# Fitting a helical minibinder to a LytTR family regulator

The surface this binder covers is made mostly of β-strands and a few adjoining loop residues, with hydrophobic side chains lying among polar and charged ones. It belongs to a LytTR family transcriptional regulator from Spirosoma profusum, and the sequence used may represent just one domain.

Target: METIELRGTKSRRRVEIRFIEYCVSDGNYTYVYLKGEQPVLMAKTLLRFAEQLPNFIRIHKGTLVNPAHIIGHRSQKGNVLVCLSGDRALLVSRRRATGFRQQLFGQTN

Starting binder: SKKIIDEVQKKIAKRILIFLFRIGMRMSLDELKSILEIVKKFPDSSSRRNAIIMLNFLISDKENQ

Co-folded model of the target and the binder:
Amino acid sequence: METIELRGTKSRRRVEIRFIEYCVSDGNYTYVYLKGEQPVLMAKTLLRFAEQLPNFIRIHKGTLVNPAHIIGHRSQKGNVLVCLSGDRALLVSRRRATGFRQQLFGQTN
Amino acid sequence: SKKIIDEVQKKIAKRILIFLFRIGMRMSLDELKSILEIVKKFPDSSSRRNAIIMLNFLISDKENQ
């Protein structure tokens, strides 16, 4: 099982990557949303954290999603709403929608 | 000043968007519409625009089922 270290403000914790649902930037910090747990605020930028998670998809300027947790999606006017387990939903901006589809569903012509 | 109020409202718009990520699917139609009317009054920002897009998705879902 692949694991990654989450560096909180006062603690460090290793978690299995499969339990990370999505991440949201907050300035120089990143909120890491875990399945079945409260989010962890990490003292690392989203960009630097994303380098450790090559299979995750950046769907918004400040949002990184684990594709393993995506259960569905819908499109409206070039934007995509991505549905995750636990009744969570994320927005993929119009600018990023094409790249998102390629990363999630494979090659397009 | 007005500039400070605008910056606070932009931060609120971002927090609303993140809140919608977490619980928007469980919110009622009336709650979603109320939040939409509040967000429409905020100064333009990427967070405001994305929150409106998200709210319109969620409202459409509730109205269709």
């Amino acid at each position: 099982m692949e694991t990654i270290e989450l560096r909180g403000t006062k603690s460090r914790r290793r978690v299995e990557i499969r339990f990370i649902e999505y991440c949201v930037s907050d300035g120089n910090y990143t909120y890491v949303y875990l399945k079945g747990e409260q989010p962890v605020l990490m003292a690392k930028t989203l960009l630097r954290f994303a380098e450790q998670l090559p299979n995750f998809i950046r769907i918004h300027k400040g949002t990184l999603v684990n594709p393993a947790h995506i259960i569905g999606h819908r499109s409206q006017k070039g934007n995509v709403l991505v549905c995750l387990s636990g009744d969570r939903a994320l927005l993929v901006s119009r600018r990023r929608a094409t790249g998102f589809r390629q990363q999630l569903f494979g090659q397009t012509n | 000043s007005k500039k400070i109020i605008d910056e606070v409202q932009k931060k609120i718009a971002k927090r609303i968007l993140i809140f919608l990520f977490r619980i928007g699917m469980r919110m009622s139609l009336d709650e979603l519409k109320s939040i939409l009317e509040i967000v429409k009054k905020f100064p333009d920002s990427s967070s405001r625009r994305n929150a409106i897009i998200m709210l319109n998705f969620l409202i459409s879902d509730k109205e269709n089922q």

The 65-residue binder meets the target through helices 1 and 3. Each step makes one replacement in the template, meaning the best design so far, and is judged against it. All structures and binding effects here come from prediction, so treat them as plausible estimates that no experiment has checked.

## Two helices against the strands

Problem 1. What does L20F, in the binder's helix 1, do to the complex?

Solution. It is predicted to destabilize the complex. Binder L20 only grazes target A89, and with phenylalanine the model finds no reliable placement for the binder. The rigid ring may be hard to accommodate, though so faint a contact explains little. The template keeps L20.

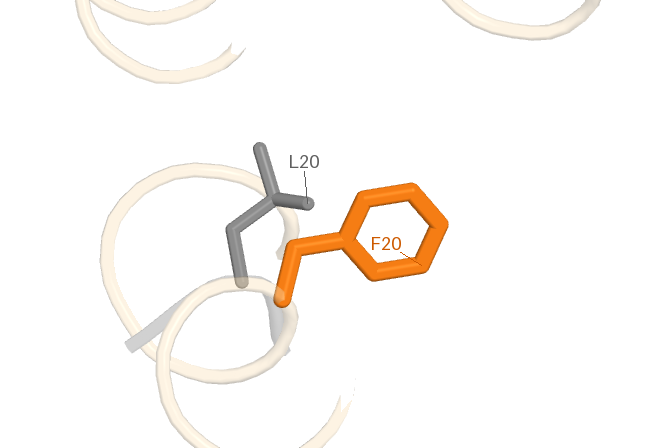
L20F overlaid on the earlier pose, with the old side chain gray and the new one orange; target residues, blue in the close-ups, are too distant to appear here. Here and below, any dashes link polar atoms that lie close in one sampled model; the description keeps to bonds found in a majority of the models.

Problem 2. How does the binder fare with F57L in helix 3?

Solution. Computed binding goes down sharply. Binder F57 spreads across target R74, S75, Q76, N79, V80, L81 and L91, whereas the leucine variant has no dependable pose. Leucine is also hydrophobic, but probably cannot cover this patch as a broad, flat ring does. F57 stays.

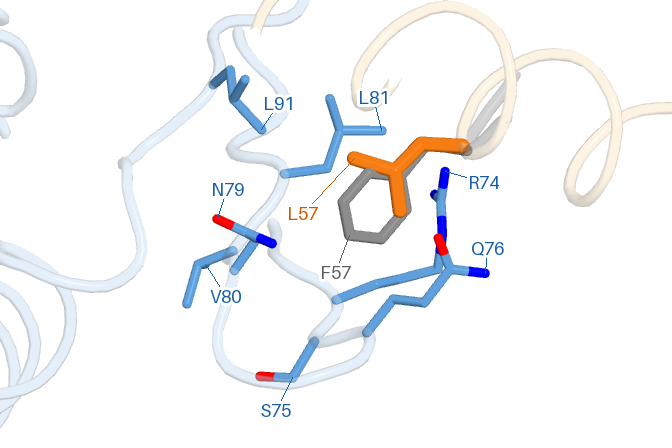
F57L overlaid on the earlier pose, with target R74, S75, Q76, N79, V80, L81 and L91.

Problem 3. What follows from F21Y in helix 1?

Solution. The variant is expected to be a stronger binder. Binder F21 rests against target L90 and forms a backbone-to-backbone hydrogen bond with target A89. Tyrosine preserves both and also touches target L91, so the gain may come from fuller coverage of this strand. F21Y enters the template.

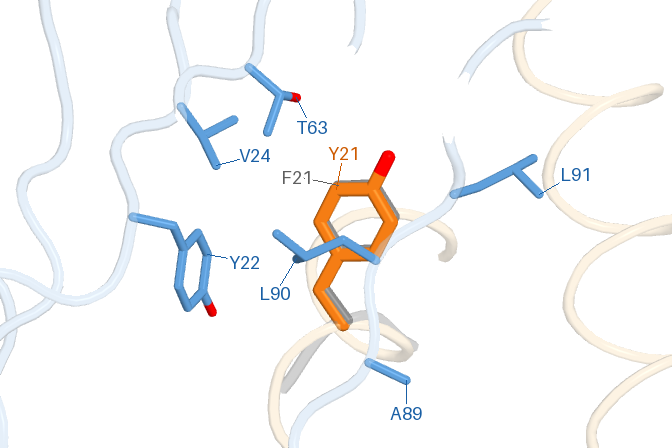
F21Y with target Y22, V24, T63, A89, L90 and L91.

Problem 4. What is the effect of M54Q in helix 3?

Solution. It is predicted to destabilize the complex severely. Binder M54 lies against the nonpolar side chains of target L81 and A89; with glutamine, the binder cannot be placed with confidence. The two residues are similar in length, which suggests that the trouble is a polar amide on a greasy surface. M54 is retained.

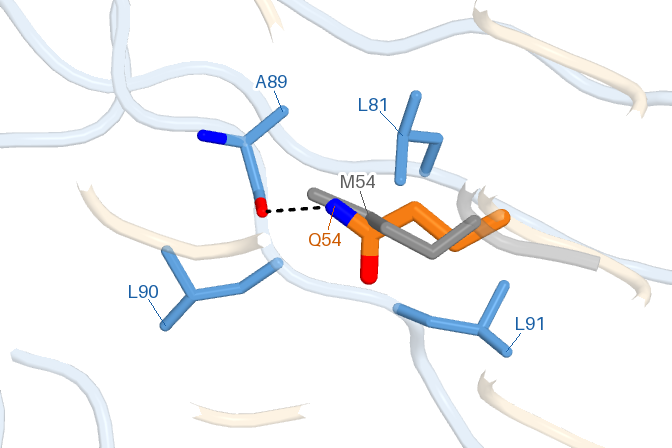
M54Q with target L81, A89, L90 and L91.

Problem 5. How does M25D, in helix 1, affect binding?

Solution. A much weaker binder is expected. Binder M25 leans on target D87 and A89, and the aspartate variant yields no trustworthy pose. Aspartate likely gives up the nonpolar contact while bringing a negative charge near that of target D87. The template is unchanged.

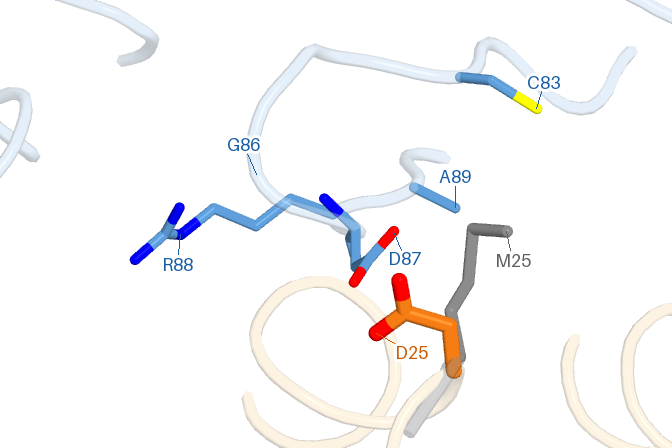
M25D overlaid on the earlier pose, with target C83, G86, D87, R88 and A89.

## Along the face of helix 1

Problem 6. What happens with the replacement Y21Q?

Solution. Computed binding stays about level. Like tyrosine, binder Q21 bonds to the backbone of target A89 and touches target L90, but it misses L91. Elsewhere, binder K14 gains a salt bridge with target D26, and binder R26 bonds to the backbone of target G86 while nearing the like-charged target R88. These gains and losses may cancel. Y21 stays in the template.

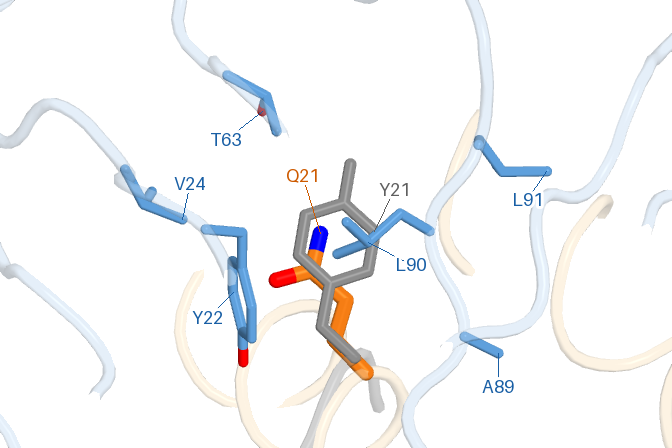
Y21Q with target Y22, V24, T63, A89, L90 and L91.

Problem 7. And what does Y21I do at the same position?

Solution. This variant is expected to be a weaker binder. Isoleucine keeps the contacts with target A89 and L90 and trades target L91 for Y22. Binder R26 again bonds to target G86, but binder F57 also lets go of target L91. Losing two contacts with that leucine may contribute to the decline. The replacement is dropped.

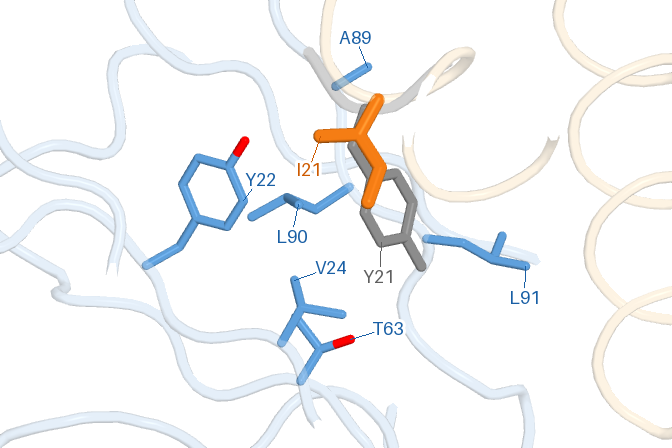
Y21I with target Y22, V24, T63, A89, L90 and L91.

Problem 8. How does the complex respond to I18V?

Solution. Computed binding goes down. Binder I18 sits against target V24, whereas valine, one carbon smaller, meets target Y22 and L90 in a shifted pose. Binder Y21 loses its backbone hydrogen bond and moves from target L90 and L91 toward L81 and A89. Isoleucine's extra bulk may help hold the helix in register, and it is kept.

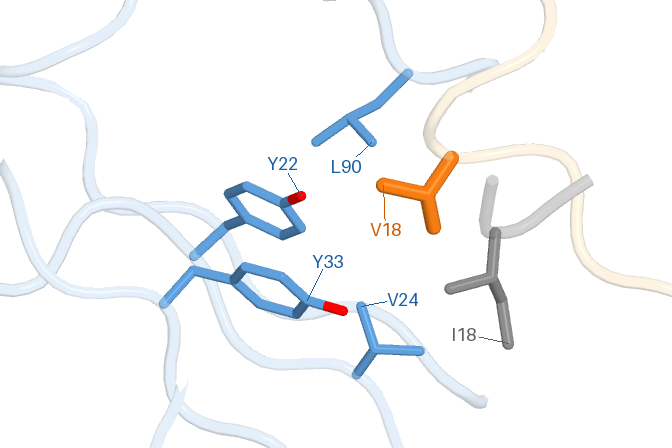
I18V with target Y22, V24, Y33 and L90.

Problem 9. What comes of K14R, nearer the start of helix 1?

Solution. The replacement is predicted to destabilize the complex. In this template, binder K14 only brushes target S25 and D26; arginine brushes target V24, S25, H60, G62 and T63. The binder moves, forming new contacts but parting its I18 from target V24 and its Y21 from target L90 and the A89 backbone. Although the charge is conserved, the bulkier tip may favor a different seating. K14 stays.

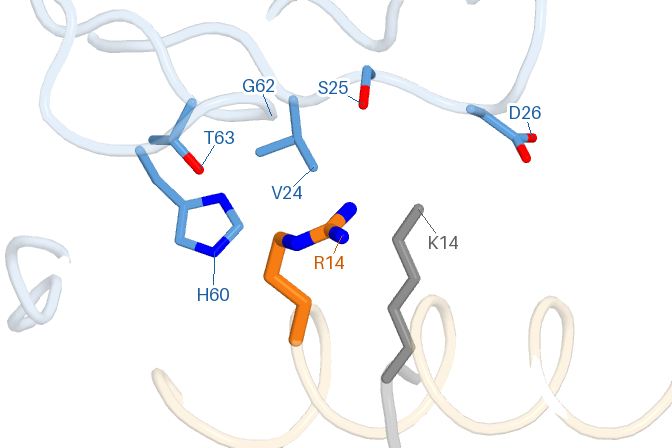
K14R with target V24, S25, D26, H60, G62 and T63.

## Helix 3 and the shared leucine patch

Problem 10. What does N50D, in helix 3, do to binding?

Solution. Computed binding goes up greatly. Binder N50 touches target L91, but its hydrogen bond to target H60, seen in the starting design, is absent from the template. Aspartate makes that bond and keeps the leucine contact. A carboxylate is a strong hydrogen-bond acceptor, which plausibly suits the histidine. Binder R26 also bonds to the target G86 backbone, while binder F57 loses target L91. N50D joins F21Y in the template.

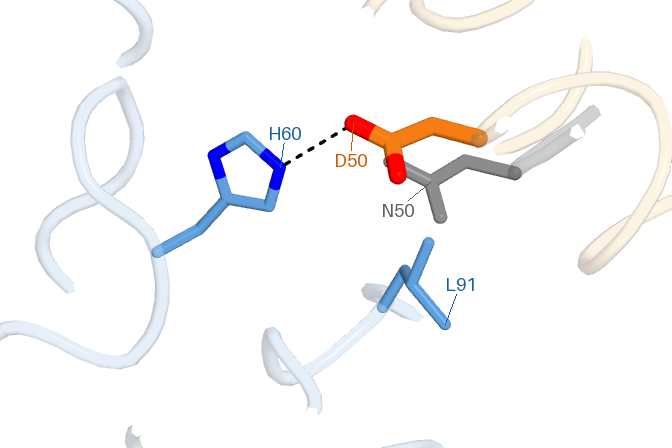
N50D with target H60 and L91.

Problem 11. How does F57I fare in this template?

Solution. A weaker binder is expected. Binder F57 covers target R74, S75, Q76, N79 and L81, and isoleucine reaches only the last two. Together with the leucine result, this suggests that the patch calls for a broad side chain and that hydrophobicity alone falls short. F57 is kept.

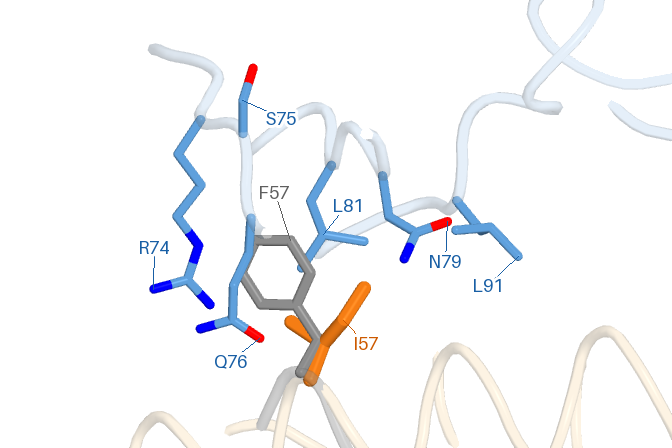
F57I with target R74, S75, Q76, N79, L81 and L91.

Problem 12. What does Y21Q do now that the binder carries D50?

Solution. This time it is predicted to destabilize the complex greatly. As before, glutamine holds target A89 and L90 and loses L91. Binder R22 and R26 both come near the positively charged target R88, and binder F57 picks up target V80. Repulsion may contribute, but the contacts do not fully explain the contrast with step 6. A replacement tolerated in one template can be costly in another. Y21 stays.

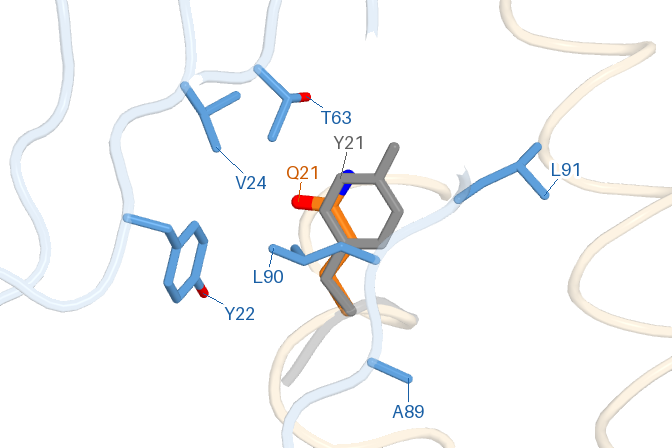
Y21Q in the D50 template, with target Y22, V24, T63, A89, L90 and L91.

## The target's loop and the ends of helix 1

Problem 13. What is the effect of R26K, late in helix 1?

Solution. Computed binding is essentially unchanged. Arginine and lysine both hydrogen-bond to the backbone of target G86 and lie against target D87, so either long, positive side chain seems to serve. Binder F57 gains target V80, and binder R22 loses target Y33. The template keeps R26.

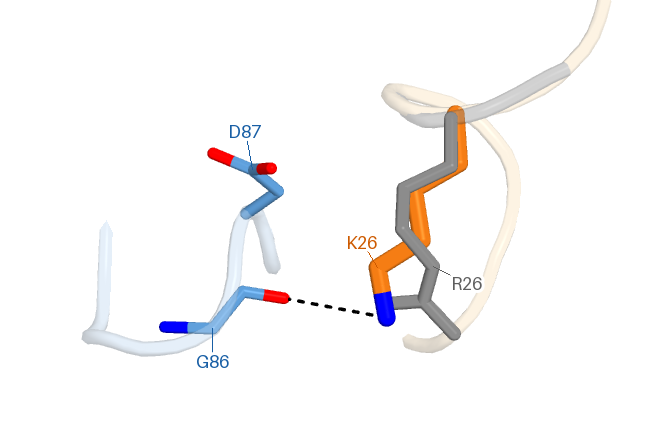
R26K with target G86 and D87.

Problem 14. How does the neighboring replacement M25N turn out?

Solution. The variant is expected to be a weaker binder. Binder M25 spans target D87 and A89. Asparagine stays against D87 and hydrogen-bonds to its backbone, but no longer reaches A89. The new bond apparently does not repay the lost nonpolar contact, and M25 is retained.

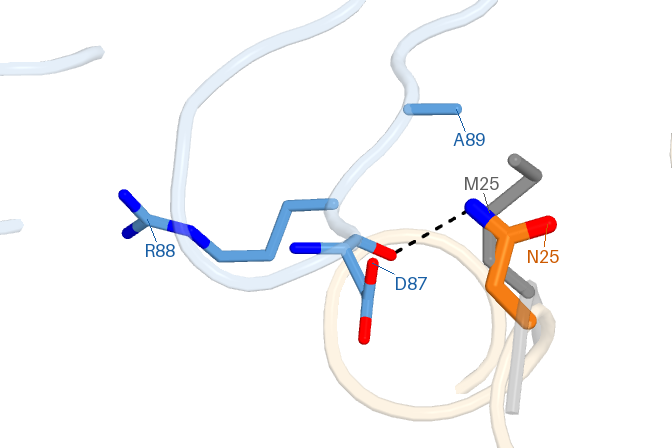
M25N with target D87, R88 and A89.

Problem 15. What does Q9K, early in helix 1, do to the complex?

Solution. Computed binding goes down steeply. Neither glutamine nor lysine has a lasting target contact here, yet the pose changes. Binder K14 and Y21 lose their hydrogen bonds to the backbone of target S25 and A89, and binder R15 loses its salt bridge with target D26. Binder I18 now meets target Y22 and L90, and binder Y21 bonds to target R74. The contacts do not reveal why the binder moves. Q9 stays.

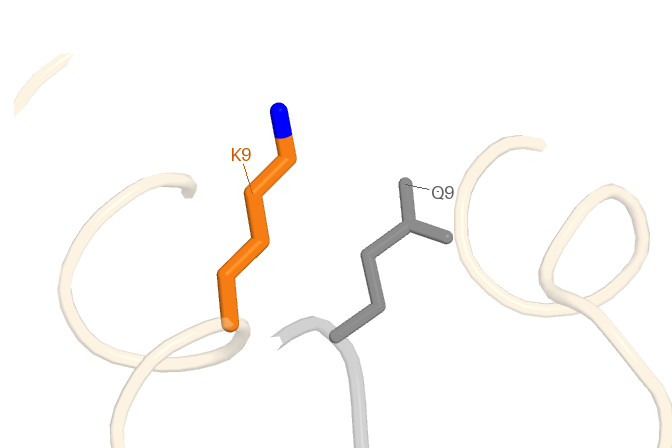
Q9K with the old binder overlaid on the new pose, and no target residue near enough to draw.

Problem 16. What happens with M25K in helix 1?

Solution. It is predicted to destabilize the complex greatly. Lysine touches target D87 and forms a salt bridge with it, but gives up methionine's contact with target A89. The pose shifts, breaking the hydrogen bonds from binder K14 and Y21 to the target backbone. With aspartate, asparagine and lysine all predicted to bind less well, nonpolar reach toward A89 seems to matter more than pairing with D87. M25 is kept.

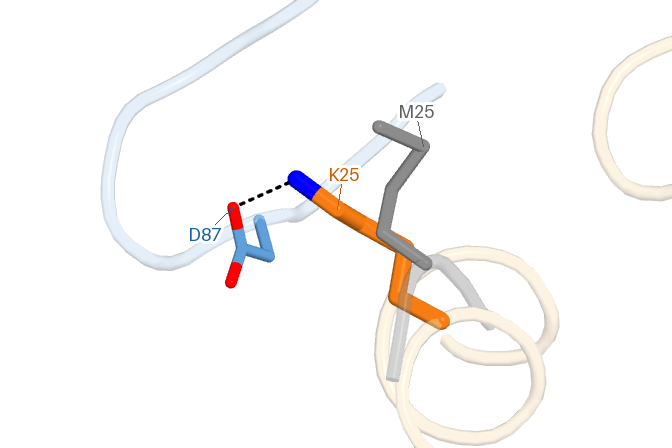
M25K with the old binder overlaid on the new pose, beside target D87.

## The whole interface

The best design is F21Y+N50D. It is expected to be a much stronger binder than the starting design, and its interface is modelled with confidence.

Final binder: SKKIIDEVQKKIAKRILIFLYRIGMRMSLDELKSILEIVKKFPDSSSRRDAIIMLNFLISDKENQ

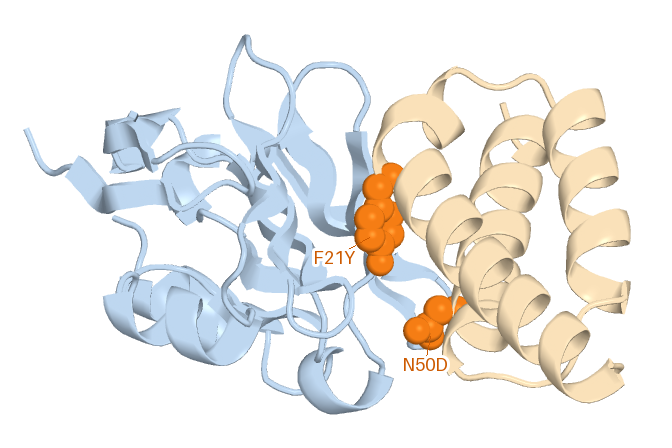
The final complex, with the target pale blue, the binder pale orange and the side chains of binder Y21 and D50 as orange spheres.

On helix 3, the predictions favor aspartate at binder position 50 beside target H60, nonpolar methionine at 54 against target L81 and A89, and a broad aromatic ring at 57 over the patch around target R74, N79 and L81. Binder I53 also touches target N79 and L91, and binder D61 pairs with target R74, though neither is varied here.

On helix 1, they favor tyrosine at 21 along target A89, L90 and L91, isoleucine at 18 against target V24, and methionine at 25 across target D87 and A89. Lysine is preferred to arginine at 14, while either serves at 26.

The predictions argue against polar or charged side chains at binder positions 25 and 54, smaller aliphatic ones at 18 and 57, phenylalanine at 20 and lysine at 9. They also warn against unseating helix 1: each shifted pose that breaks the backbone bond between binder Y21 and target A89 comes with weaker computed binding, whatever contacts it gains.